The target is the DinG family ATP-dependent helicase YoaA from Staphylococcus.

Target sequence: MGMATYAVVDLETTGNQLDFDDIIQIGITFVRNNQIIDTYHSMIRTNLEIPPFIQALTSIEENMLQQAPYFNQVAQEIYDKIKDCIFVAHNVDFDLNFIKKAFKDCNIQYRPKKVIDTLEIFKIAFPTDKSYH

Starting nanobody, numbered sequentially rather than by an antibody scheme: QVQLVESGGGLVQAGGSLRLSCAASGSIPSNYAIGWYRQAPGKQRELVAAIRDDGNPWYADSVKGRFTISRDNAKNTVYLQMNSLKPGDTAVYYCNLAYKYKGDVTQYWGQGTQVTVSS

In silico complex, binder last:
């Protein structure tokens, strides 16, 4: 039996509107047998303006993004890394929907067989309303 | 809930200095920034400077080199040192704590403190 690889995904975006906001940073931690076996990180260029308060909150400034690839330039690499992984994120619908749309815009259909939301596990273990980031 | 208490405003002559303080208390989440907005009469509120919980600062271009933001983690207090003040810096300064989660932003505001720079 092969060991499952978990892709723990964390996205930074310009906002929360799937149709109007872009991914600007992607981080993925790959876990197998409770060990980190690989990581992936990229800034993602956008044509959207980044509000000053978003820059301040994320430490992501527009000049950093101007040097970054567009998603379509890294999409195939990311897809090849995660296509056979269990997709994992904190509050998973956010990250999953954004990355699925980004892939679709590049003509890639991303359909993970398993999806895990660590927010629900974390809420059971550590019940607070605002401290889980 | 988060509570923010500002202090340190006042009247100062052009070229002078002031130091604003913002003490934060309550249930403060991780991955936040505390900073200062200002609003002059008839103008929109603008972000002046902010500092993340990891210490990374941000400054508006209009204040770079003149203002310095810093934090004292032991006191949960953020300071804005304002040097080389100009009449155009006259405004109500509001402390703000902001937290972003999955595209959603939550903000808390202080009551504001007046800074007046006389020519």
């Amino acid at each position: 039996m092969g060991m499952a690889t978990y892709a723990v995904v964390d996205l930074e975006t310009t906002g929360n509107q799937l149709d109007f906001d872009d991914i600007i940073q992607i981080g993925i931690t790959f876990v197998r047998n409770n060990q980190i076996i690989d990581t992936y990180h990229s800034m993602i260029r956008t044509n959207l303006e980044i509000p000053p308060f978003i820059q301040a909150l994320t430490s992501i400034e527009e000049n950093m993004l101007q040097q970054a690839p567009y998603f379509n330039q890294v999409a195939q690499e990311i897809y090849d890394k995660i296509k056979d992984c269990i997709f994992v994120a904190h509050n998973v619908d956010f990250d999953l929907n954004f990355i699925k749309k980004a892939f679709k815009d590049c003509n890639i259909q991303y359909r993970p067989k398993k999806v895990i939301d660590t927010l629900e596990i974390f809420k059971i273990a550590f019940p607070t309303d605002k401290s889980y980031h | 809930q988060v509570q923010l208490v500002e202090s340190g405003g006042g009247l100062v002559q052009a070229g002078g200095s002031l130091r604003l303080s913002c003490a934060a208390s309550g249930s403060i989440p991780s991955n936040y920034a505390i900073g200062w907005y200002r609003q002059a009469p008839g103008k929109q509120r603008e972000l002046v400077a902010a500092i993340r919980d990891d210490g990374n600062p941000w400054y508006a271009d209009s204040v770079k080199g003149r203002f310095t933001i810093s934090r004292d983690n032991a006191k949960n207090t953020v300071y804005l040192q304002m040097n080389s003040l100009k009449p155009g810096d006259t405004a109500v300064y509001y402390c703000n704590l902001a937290y972003k989660y999955k595209g959603d932003v939550t903000q808390y505001w202080g009551q504001g403190t007046q800074v007046t720079v006389s020519s």

All structures and changes in binding described here come from prediction, not experiment.

The first mutant is R52S+K102E. In the starting design, which serves as the baseline, CDR2 residue R52 hydrogen-bonds to target S59 and the L57 backbone. CDR3 residue K102 forms salt bridges with target D10 and D95, bonds to the H90 backbone and lies against F94. The pair is predicted to be severely damaging. No reliable pose emerges; a plausible cause is repulsion between the new glutamate and the target's aspartates.

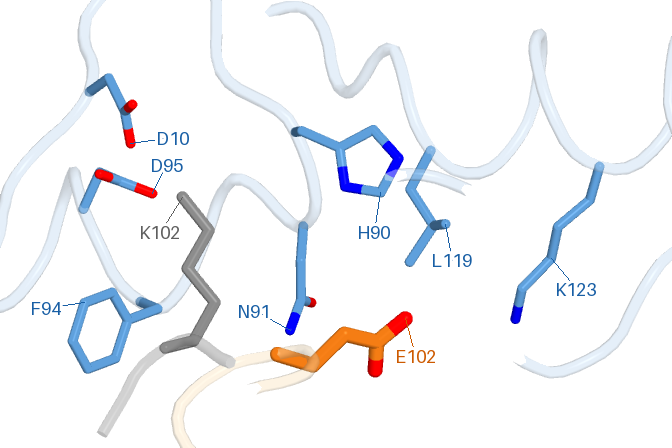
K102E laid onto the baseline pose near target D10, H90 and D95, with the old side chain gray, the new one orange and target residues blue. The close-ups each come from a single predicted structure, whose polar contacts are dashed; the discussion ignores those that don't recur across predictions.

S30K+A33R alters CDR1, where S30 has no lasting contact and A33 grazes target A56 and L57. This mutant is expected to reduce affinity. R33 rests against both residues, but binder R52 loses its bond to target S59, and binder A98 leaves target L57. The long arginine may crowd its neighbours.

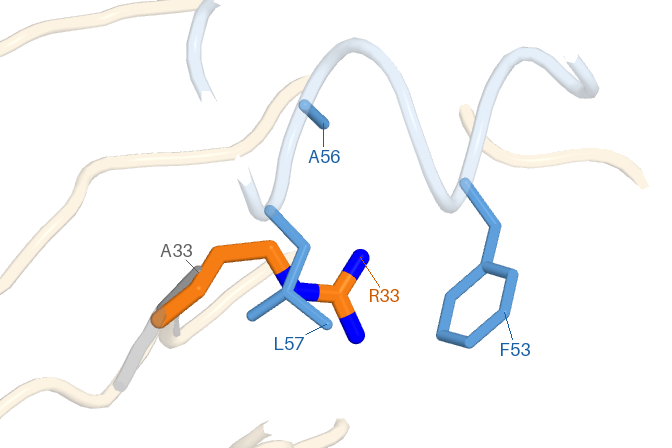
A33R beside target F53, A56 and L57.

S30E+Y108R changes two binder residues that make no persistent contact. The edits are predicted to be tolerated, with no clear gain, and the baseline stands. Neither new side chain engages the target, which probably explains the indifference.

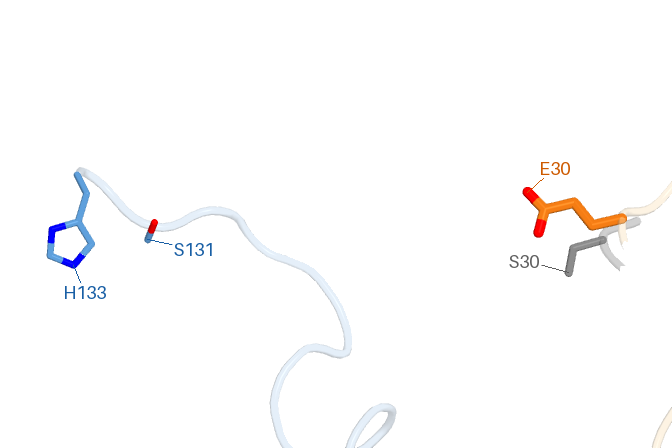
S30E with target S131 and H133.

In A98P+Y99F, both edited CDR3 residues start beside target L57, A98 packing against it and Y99 only brushing it. By the model, this mutant is far less likely to bind. It cannot be placed with confidence, perhaps because proline distorts the base of the loop.

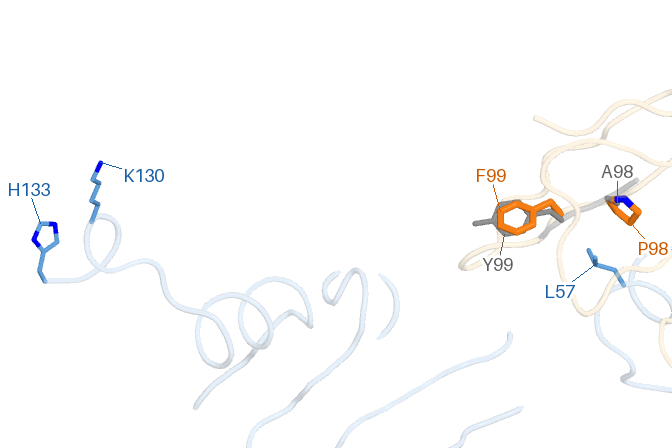
A98P+Y99F with target L57, K130 and H133.

P29V+S30F+N31Y replaces a stretch of CDR1 that has no steady hold on the target. The combination is expected to hurt badly, and no dependable complex results. Direct contacts do not explain this.

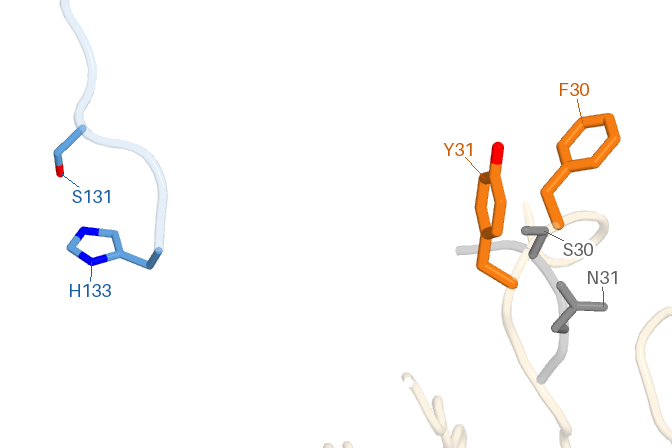
S30F+N31Y with target S131 and H133.

Y101Q+K102N+D104N puts amides into CDR3. Binder Y101 hydrogen-bonds to target H90 and lies against H90 and N91, binder K102 pairs with the aspartates, and binder D104 bonds to target N16. The mutant is predicted to be damaging. Of the new residues, only N102 keeps a contact, to the target's H90 backbone. Neutral amides apparently cannot replace the lost charge pairing and packing.

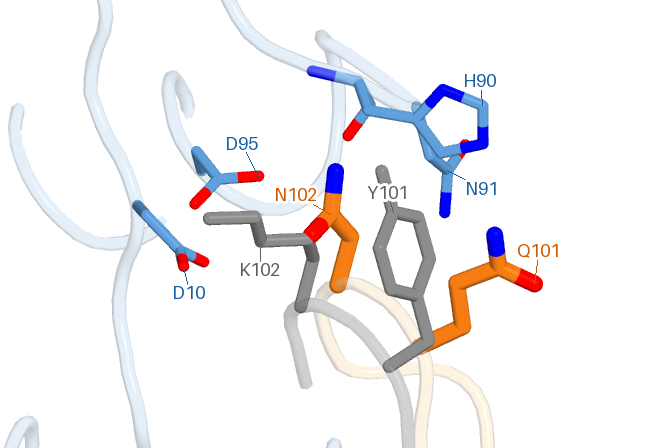
Y101Q+K102N near target D10, H90, N91 and D95, with the old binder laid onto the new pose.

P57T+K100Y+Y101R edits binder P57, which has no stable contact; K100, which pairs with target E12 and touches I54; and Y101, the partner of target H90. Affinity is expected to fall sharply. Without a trustworthy pose, the loss cannot be traced to any one edit.

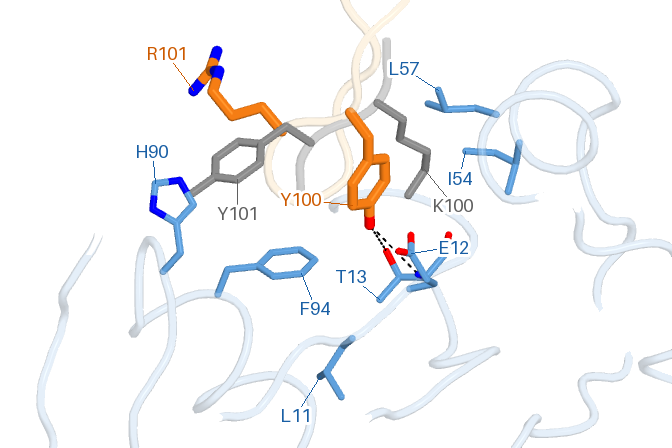
K100Y+Y101R near target E12, I54, L57 and H90.

In A33L+N56V+Y101D, the outgoing alanine skims target A56 and L57, the asparagine bonds to target S59, and the tyrosine meets target H90 and N91. The mutant is predicted to be advantageous and becomes the baseline. L33 nestles against target F53, A56 and L57, D101 keeps the bond to target H90, and V56 hardly reaches target S59. Nearby packing shifts, with binder A98 moving from target L57 to F53. Leucine plausibly suits this nonpolar helix, though its effect is not isolated.

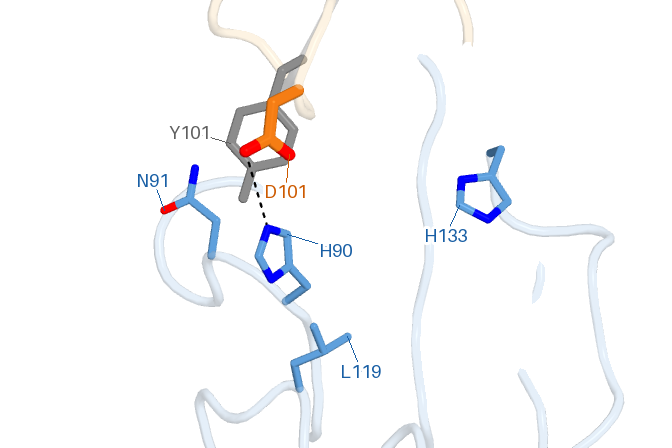
Y101D beside target H90 and N91.

L33I+K102R+D104F changes that leucine, the lysine paired with target D10 and D95, and binder D104, now without a regular partner. The model makes this mutant much less likely to bind. Its placement is uncertain. Isoleucine and arginine preserve the old chemistry, so their shapes, or the added phenylalanine, may be at fault.

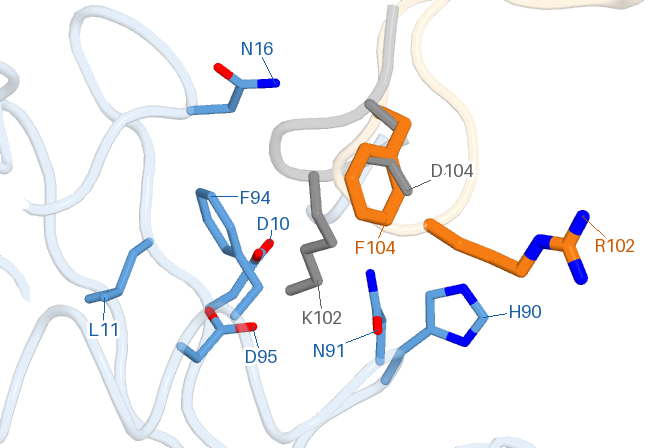
K102R+D104F laid onto the baseline pose near target D10, N16, F94 and D95.

K100Y+G103F replaces a lysine that contacts target E12, I54 and L57, and a glycine whose backbone bonds to target N16. These edits are expected to enhance affinity, and both are carried forward. Y100 lies against target F53 and L57, while F103 keeps the backbone bond and covers target D93 and F94. Binder W58 gains a hydrogen bond to target Q55. The aromatic packing seems to outweigh the lost salt bridges to target E12 and D10. K100Y also appeared in a damaging mutant, so its companions matter.

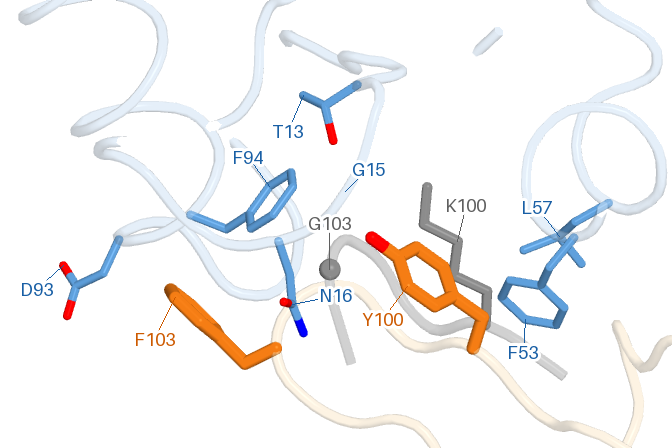
K100Y+G103F among target N16, F53, L57, D93 and F94.

R52E+K102M removes two positive charges. The arginine contacts target L57 and S59, and the lysine now engages target N16, H90, F94 and D95. The change is predicted to be highly damaging, leaving no credible pose. Methionine is similar to lysine in length but cannot form a salt bridge, which may contribute alongside the charge reversal in CDR2.

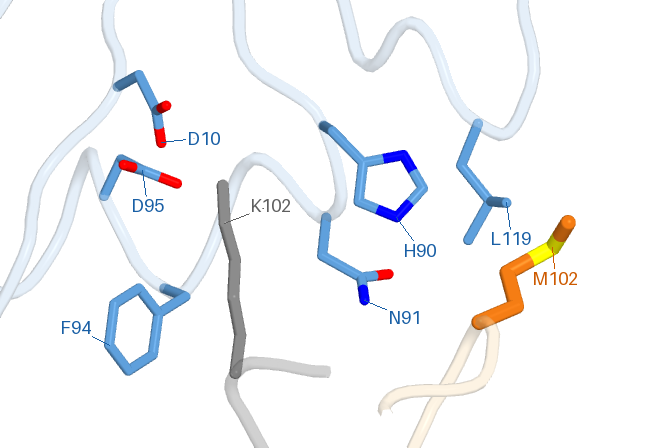
K102M laid onto the baseline pose near target D10, H90, F94 and D95.

P29R+D101Y replaces a proline with no settled contact and an aspartate now bonded to target N91. The pair is expected to help and joins the baseline. R29 finds no steady partner, whereas the restored Y101 both bonds to and leans on target H90. Binder Y100 gains a bond to the target's N16 backbone, while binder F103 trades its bond to that residue for packing. The tyrosine is the likelier contributor, suggesting that Y101D was earlier carried along by its companions.

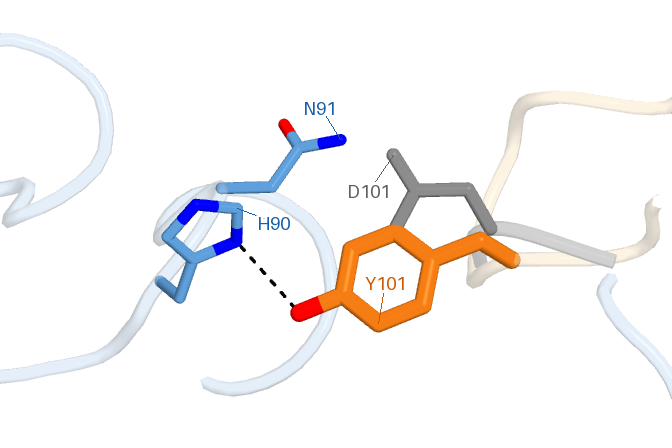
D101Y beside target H90 and N91.

Y100F+Y101D+F103G edits the CDR3 rings that contact, respectively, target N16, F53, I54 and L57; target H90; and target N16, L18, D93 and F94. This mutant is less likely to bind, by the model. F100 retains only target L57, while D101 and G103 make hydrogen bonds without packing. The smaller contact surface probably accounts for the decline.

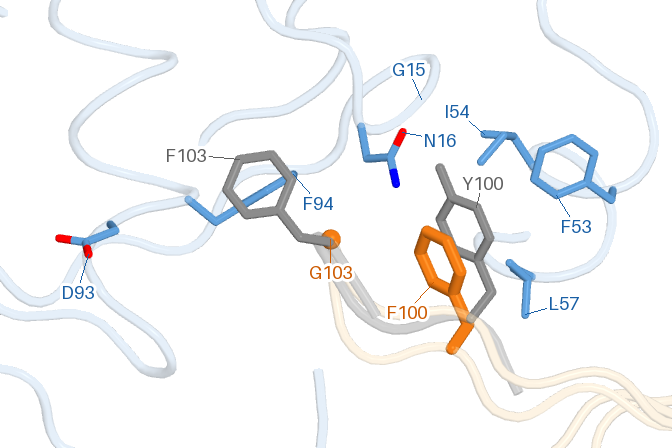
Y100F+F103G among target N16, F53, I54, L57, D93 and F94.

Y101N+F103Y+V105I changes the rings on target H90 and F94, along with a valine that just reaches target N16. The edits are expected to hurt. I105 gains target F53 and Y103 contacts target N16, N91 and F94, but N101 merely brushes target N91, and binder Y100 loses target N16 and I54. The new packing apparently fails to compensate.

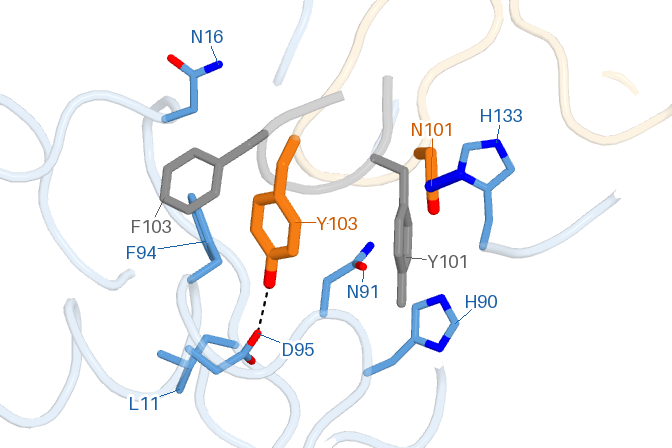
Y101N+F103Y near target N16, H90, N91 and F94.

A98L+K102Y+F103H replaces the alanine on target F53, the lysine paired with target D95, and the phenylalanine spanning target N16, L18, D93 and F94. A large reduction in affinity is expected. L98 adds target L57 and Y102 sits against target H90 and N91, but the lysine's salt bridge and hydrogen bonds vanish, and H103 keeps only target F94. Binder L33, W58 and Y100 also lose contacts. Extra bulk seems a poor substitute for the polar network.

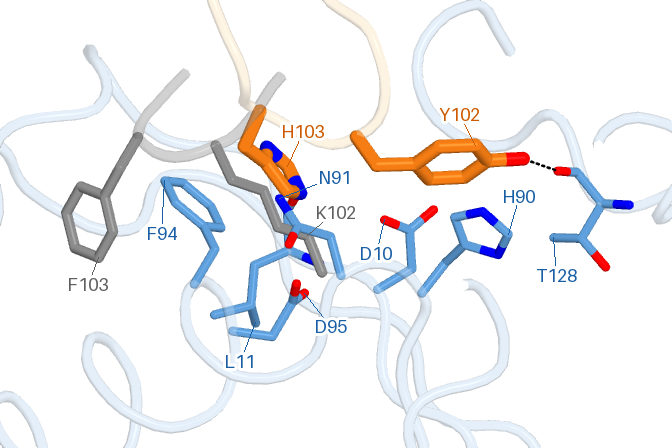
K102Y+F103H near target H90, N91, F94 and D95, with the old binder laid onto the new pose.

The best design is therefore the starting nanobody with P29R+A33L+N56V+K100Y+G103F. By the model, it is far more likely to bind than the original, and its interface is predicted with confidence.

Final sequence: QVQLVESGGGLVQAGGSLRLSCAASGSIRSNYLIGWYRQAPGKQRELVAAIRDDGVPWYADSVKGRFTISRDNAKNTVYLQMNSLKPGDTAVYYCNLAYYYKFDVTQYWGQGTQVTVSS

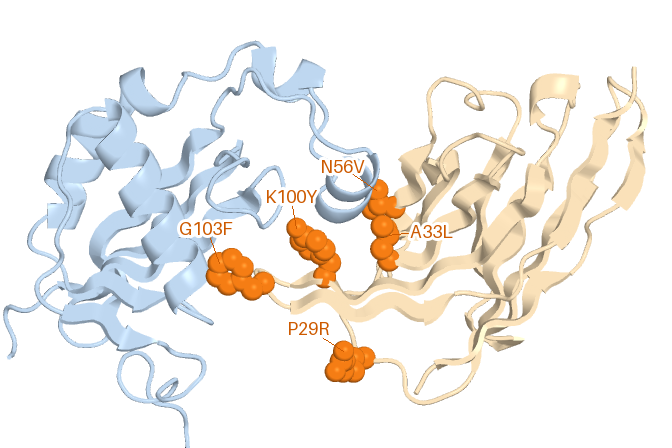
The final complex, with the target pale blue, the binder pale orange and side chains that differ from the start as orange spheres.

The predictions favour a binder that covers two patches. The target helix from P52 to L57 suits nonpolar side chains, supplied by binder L33, L47, W58 and A98, with binder R52 hydrogen-bonding to target S59 at its edge. Tyrosine at binder position 100 links this helix to target N16. The target's H90 to D95 region suits a lysine between two rings: binder Y101 against target H90, binder K102 paired with target D95, and binder F103 over target D93 and F94.

The predictions argue against replacing binder K102, even with arginine, although every such edit came with others. They also disfavour mutants that remove binder R52, strip the CDR3 rings, place arginine at 33 or proline at 98, or make positions 29 to 31 bulky and hydrophobic. These cautions likewise rest on combined edits.